Designing a minibinder against a YdhG-like protein

The target is a bacterial YdhG-like domain-containing protein. Its site spans helices, strands and loops, and mixes aromatic, aliphatic and charged side chains.

Target sequence: MTKGNENPKVDFYFDKVEKWQKELEQLREIALDCQLTEELKWGTPCYTLGKSNIVLIHEFKEYCAFLFFKGALLKDTNDILIHQSENVQAARQIRFTNLKEIIDQKTILKTYIYQAIEIEKAGLKVELKETTDFEVSAEFQKKLDEMPNLKKAFEALTPGRQRGYLLHFSQPKQSKTRESRVEKNIPQILEGKGLKD

Starting binder, 76 residues: MTPEEAFDVLFNMTEEQQEKLQEAYEEALEKNPELFEEMRERIKEHPEDAEDEAIEIEVDGQEFGIDPEGQGLFIR

The binder's first helix lies along target residues including His58, Phe60 and His168, while its second meets the target around Lys41 and Trp42. All structures and binding effects here are computed, not measured, and may be mistaken. Each variant adds a binder mutation to the current lead, initially the starting design, and is compared with it.

1. Q: For predicted binding, is Glu63 to Gln an upgrade or a downgrade? A: Neither; a sideways move. In the binder's second strand, Glu63 forms a salt bridge with target Arg161, whereas neutral Gln finds no lasting partner. The bridge appears dispensable. The current lead stays, as it does after any tie.

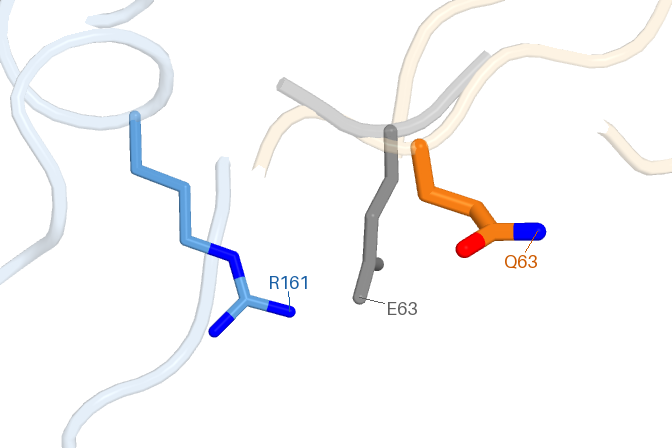
Glu63 to Gln beside target Arg161, with the old side chain gray, the new one orange and the target blue. These views use one predicted model apiece and draw its polar contacts as dashes; the text follows the consensus of the predictions, so the two can differ.

2. Q: Should Gln71 to Phe be considered a predicted downgrade? A: No, essentially a lateral move. This binder loop residue gives up packing and a hydrogen bond with target Lys16, and the ring only grazes target Trp42, Gly43, Thr44 and His58. The Lys16 contact seems to matter little in this design.

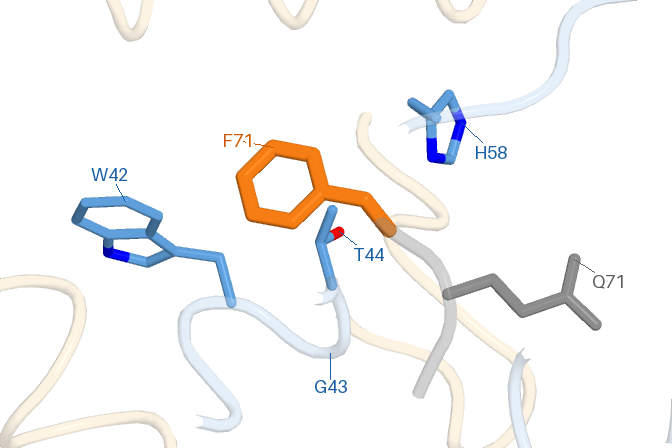
Gln71 to Phe near target Trp42, Gly43, Thr44 and His58, with the old binder overlaid on the new pose.

3. Q: Is Ile75 to Trp expected to make the binder stickier? A: No, about equally sticky. Near the binder's end, Ile75 just brushes target Lys196, and Trp holds no steady contact, so the extra bulk apparently goes unused.

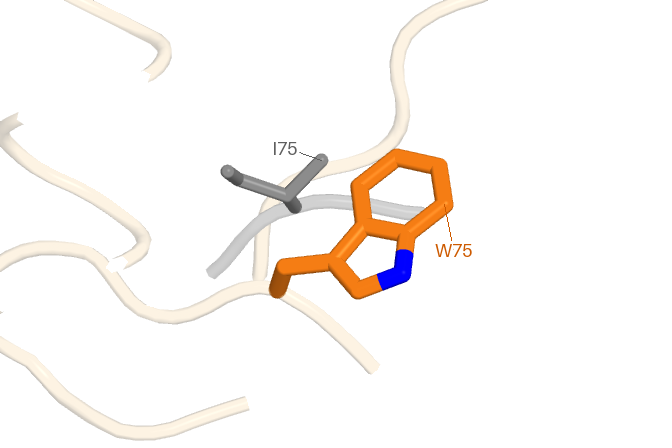
Ile75 to Trp, with no target residue close enough to draw.

4. Q: Would Pro3 to Ser count as affinity-maturing? A: Yes, it matures predicted affinity and becomes the current lead. Early in the binder's first helix, Pro3 rests against target Phe60. Ser touches that ring more lightly, while binder Gln71 gains a backbone hydrogen bond to target His58. A small polar residue may let the helix settle more comfortably than rigid proline does.

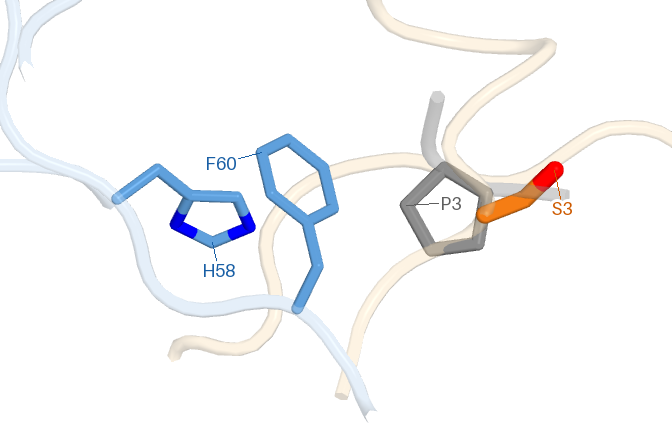
Pro3 to Ser beside target His58 and Phe60.

5. Q: What is the predicted binding consequence of Arg40 to Leu? A: None. In the binder's third helix, Arg40 packs against target Phe12 but sits near the like charge of target Lys16. Leu engages neither, so lost packing and relieved repulsion may cancel.

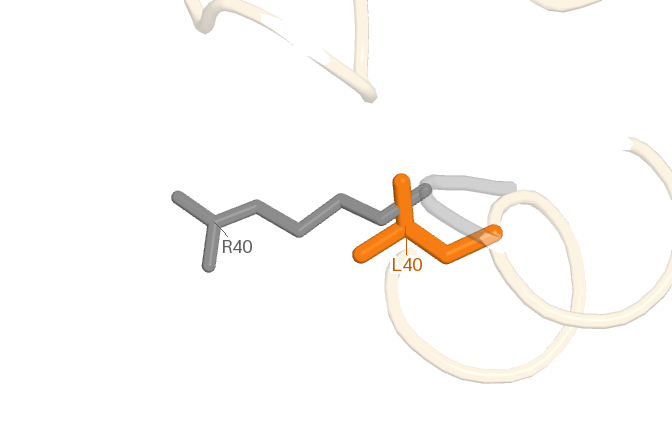
Arg40 to Leu, with the old binder overlaid on the new pose and no target residue near enough to draw.

6. Q: For modelled binding, is Gln18 to Ser an upgrade or a downgrade? A: A downgrade, so Gln stays. Both residues touch target Trp42 from the binder's second helix, and Ser adds a backbone hydrogen bond to it. However, binder Tyr25 loses its contacts with target Trp42 and Gly43. The longer Gln may help seat the helix against this loop.

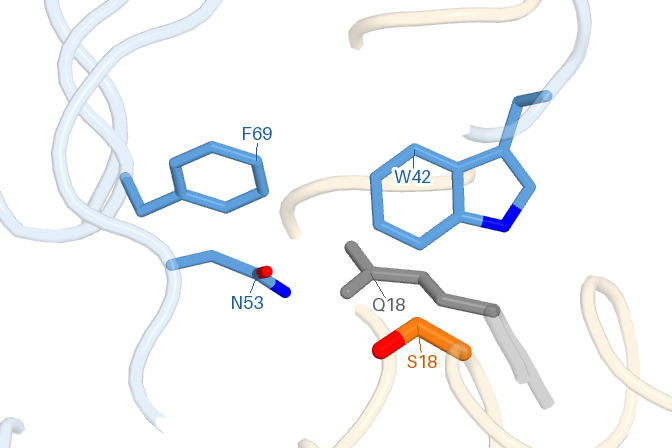
Gln18 to Ser with target Trp42, Asn53 and Phe69.

7. Q: Should we expect Gln22 to Asn to be a downgrade from the current lead? A: No, a predicted upgrade, and it is carried forward. This second-helix residue still lies against target Lys41 and Trp42 and bonds to the latter's backbone, but drops a hydrogen bond to the backbone of target Leu40. Elsewhere, binder Arg76 meets target Lys196, while binder Tyr25 and Gln71 lose hydrogen bonds. The shorter amide may fit better, though the contacts give no clear explanation.

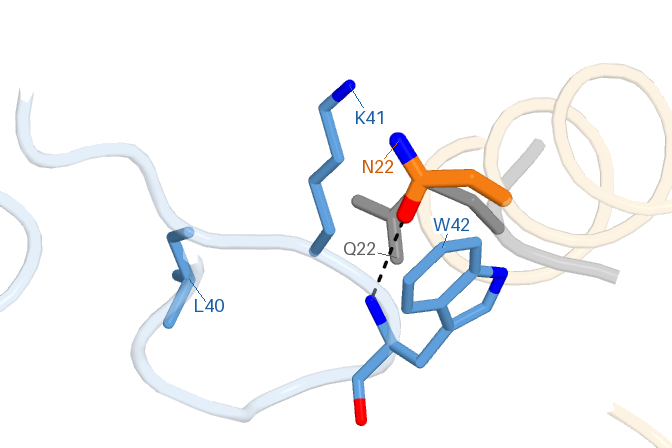
Gln22 to Asn beside target Leu40, Lys41 and Trp42.

8. Q: Is Gln62 to Leu predicted to make the binder stickier? A: No, less sticky, and it is dropped. From the binder's second strand, Gln62 skims target Gly160, Arg161 and Gly164. Leu presses on the first two, but binder Gln71 leaves target Tyr13 and binder Leu73 leaves target Trp42. Closer local packing may come at the binder loop's expense.

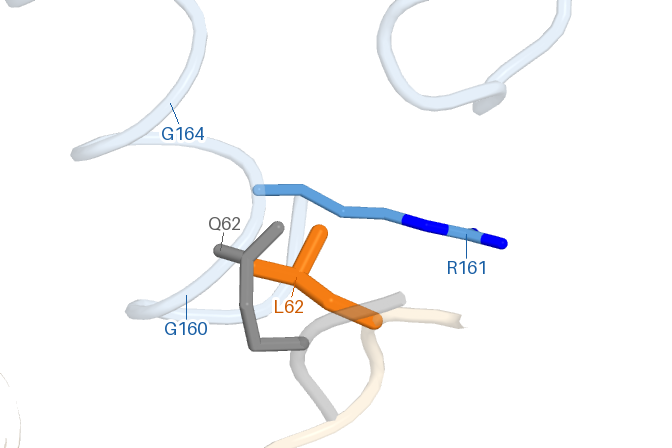
Gln62 to Leu with target Gly160, Arg161 and Gly164.

9. Q: Would Leu10 to Phe be an affinity-maturing mutation? A: No, predicted affinity stays flat. Leu10, in the binder's first helix, contacts target Trp42, and Phe also reaches target Phe69. The pose shifts, with binder Glu19 gaining a salt bridge to target Lys41 and binder Glu5 losing its bridge to target Arg181. Gains and losses seem to balance.

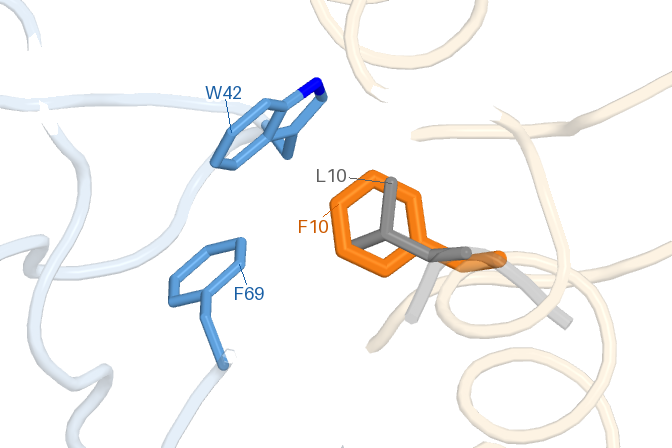
Leu10 to Phe beside target Trp42 and Phe69.

10. Q: Briefly, what is the predicted binding consequence of Leu10 to Glu? A: Steep decline, so Leu stays. Where Leu sits against target Trp42, the Glu variant cannot be placed reliably on the target at all. Since Phe is tolerated, the likely problem is burying a charge at a hydrophobic contact.

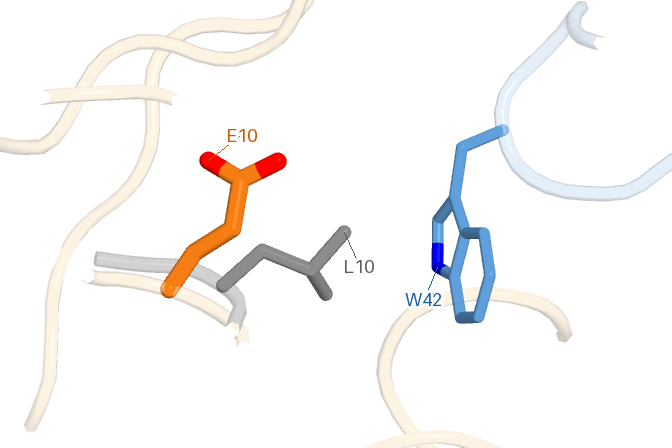
Leu10 to Glu with target Trp42.

11. Q: For predicted binding, is Glu56 to Lys an upgrade or a downgrade? A: A downgrade, and it is set aside. Glu56, in the binder's first strand, lightly touches target Lys196. The new Lys has no stable contact, and binder Arg76 also loses that target residue. Reversing the charge may turn a weak attraction into repulsion.

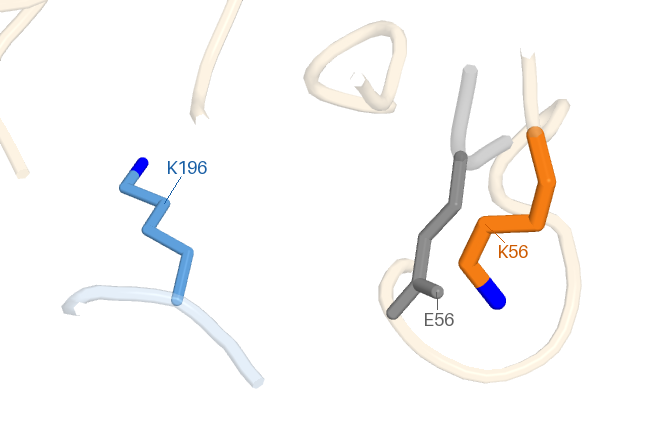
Glu56 to Lys near target Lys196.

12. Q: Should Glu56 to Arg be considered a downgrade from the current lead? A: Yes, a predicted downgrade, so Glu stays. Arg also loses the light touch on target Lys196, and a new salt bridge from binder Asp60 to target Arg163 does not make up the difference. Both mutations suggest that positive charge is unwelcome here.

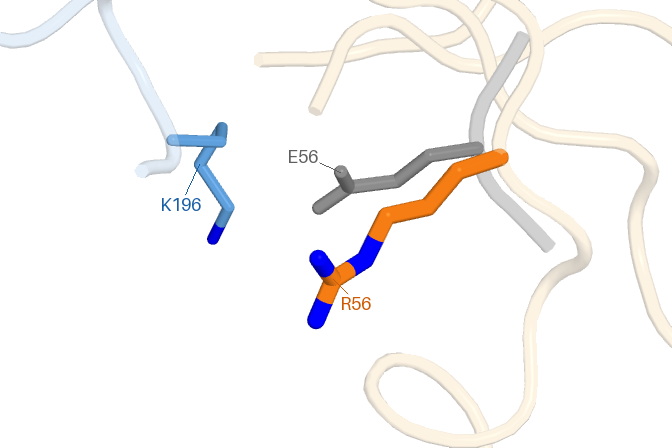
Glu56 to Arg near target Lys196.

13. Q: Is Asp52 to Asn expected to make the binder stickier? A: Yes, stickier in the prediction, and it becomes the current lead. Neither residue steadily touches the target from this spot in the binder's fourth helix. The mutation removes a negative charge while keeping the shape, but contacts do not explain the gain.

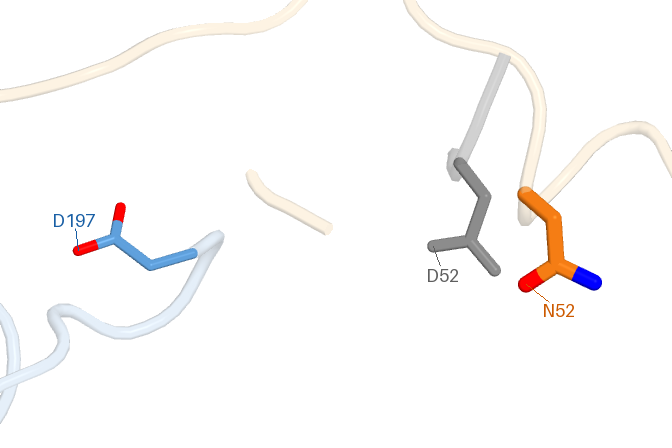
Asp52 to Asn with target Asp197.

14. Q: On the current lead, would Gln71 to Phe be affinity-maturing? A: No, it sharply erodes predicted affinity and is dropped. Binder Gln71 now nestles against target Phe12, Tyr13 and Lys16, and Phe keeps none of these contacts. Binder Glu69 also loses its salt bridge to target Lys16, and binder Gly72 its backbone hydrogen bond with target Trp42. The same mutation is neutral in variant 2, so the loop probably has more to lose in its present arrangement.

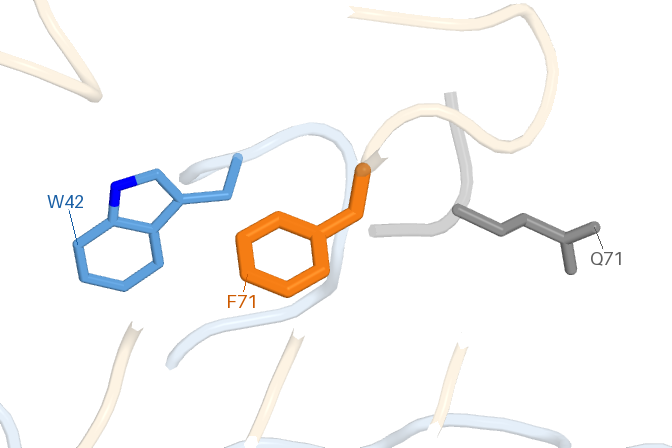
Gln71 to Phe near target Trp42, with the old binder overlaid on the new pose.

15. Q: What is the computed binding consequence of Glu5 to Asn? A: None. This first-helix position keeps its hydrogen bond to target His168 and loses its salt bridge to target Arg181. Asn adds a hydrogen bond to target Asp197 and packing with target His168 and Leu195, apparently an even trade.

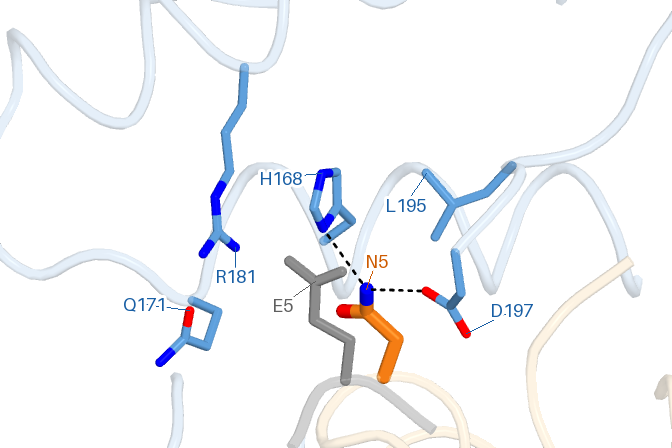
Glu5 to Asn among target His168, Gln171, Arg181, Leu195 and Asp197.

16. Q: For predicted binding, is Phe7 to His an upgrade or a downgrade? A: A large downgrade, so Phe stays. From the binder's first helix, Phe7 fits against target Thr44, Leu56, His58 and Phe60, while His retains only the last two. The smaller, more polar ring probably fills this partly hydrophobic patch poorly.

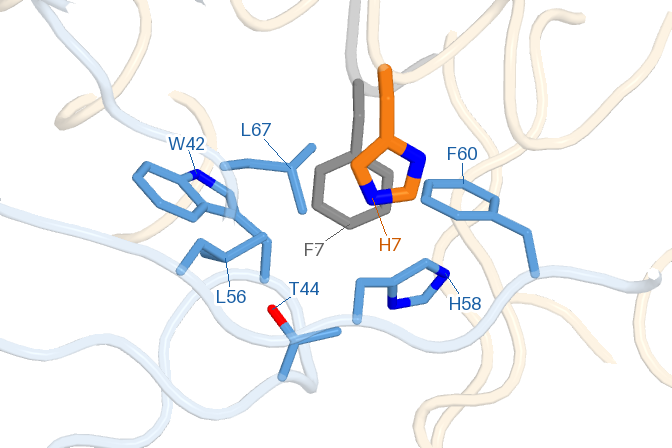
Phe7 to His among target Trp42, Thr44, Leu56, His58, Phe60 and Leu67.

17. Q: Should Val9 to Ala be counted as a predicted downgrade? A: No, essentially a lateral move, and Val stays. Val9, in the binder's first helix, leans on target Leu167, and the shorter Ala loses that contact. It seems to contribute little.

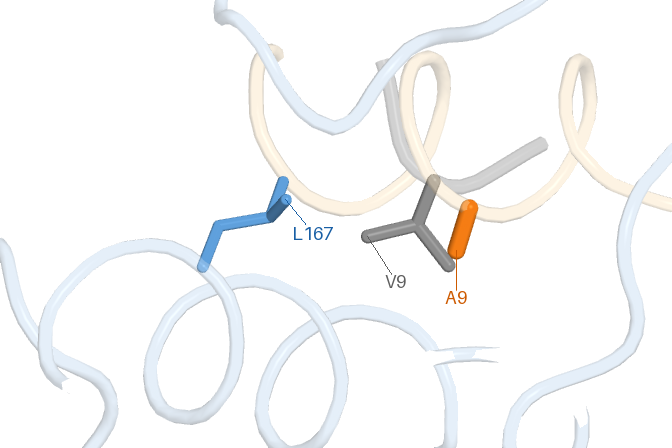
Val9 to Ala beside target Leu167.

The best design carries Pro3 to Ser, Gln22 to Asn and Asp52 to Asn. It is predicted to bind far better than the start, and its interface is modelled with confidence.

Final sequence: MTSEEAFDVLFNMTEEQQEKLNEAYEEALEKNPELFEEMRERIKEHPEDAENEAIEIEVDGQEFGIDPEGQGLFIR

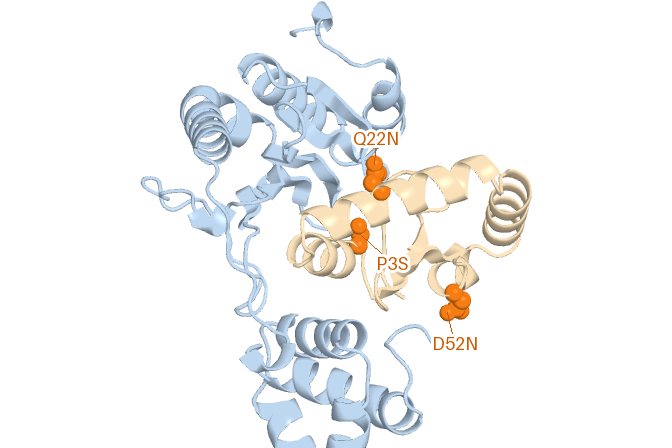
The final complex, with the target pale blue, the binder pale orange and side chains that differ from the start as orange spheres.

What does this target want from a binder? The predictions favor a hydrophobic face on the binder's first helix: Phe at position 7 against target Thr44, Leu56, His58 and Phe60, and Leu or Phe at position 10 against target Trp42. Binder Phe11 extends that face, though its contribution is untested. Around target Trp42, they favor amides on the second helix, with Gln over Ser at binder position 18 and Asn over Gln at 22.

Elsewhere on the binder, they favor Ser over Pro at 3, Asn over Asp at 52, and Gln at 71 once it lies against target Phe12, Tyr13 and Lys16. Binder positions 5, 9, 40, 63 and 75 tolerate the mutations tried. The predictions argue against positive charge at binder position 56 and Leu at 62, and most strongly against Glu at 10, His at 7 and, in the final design, Phe at 71.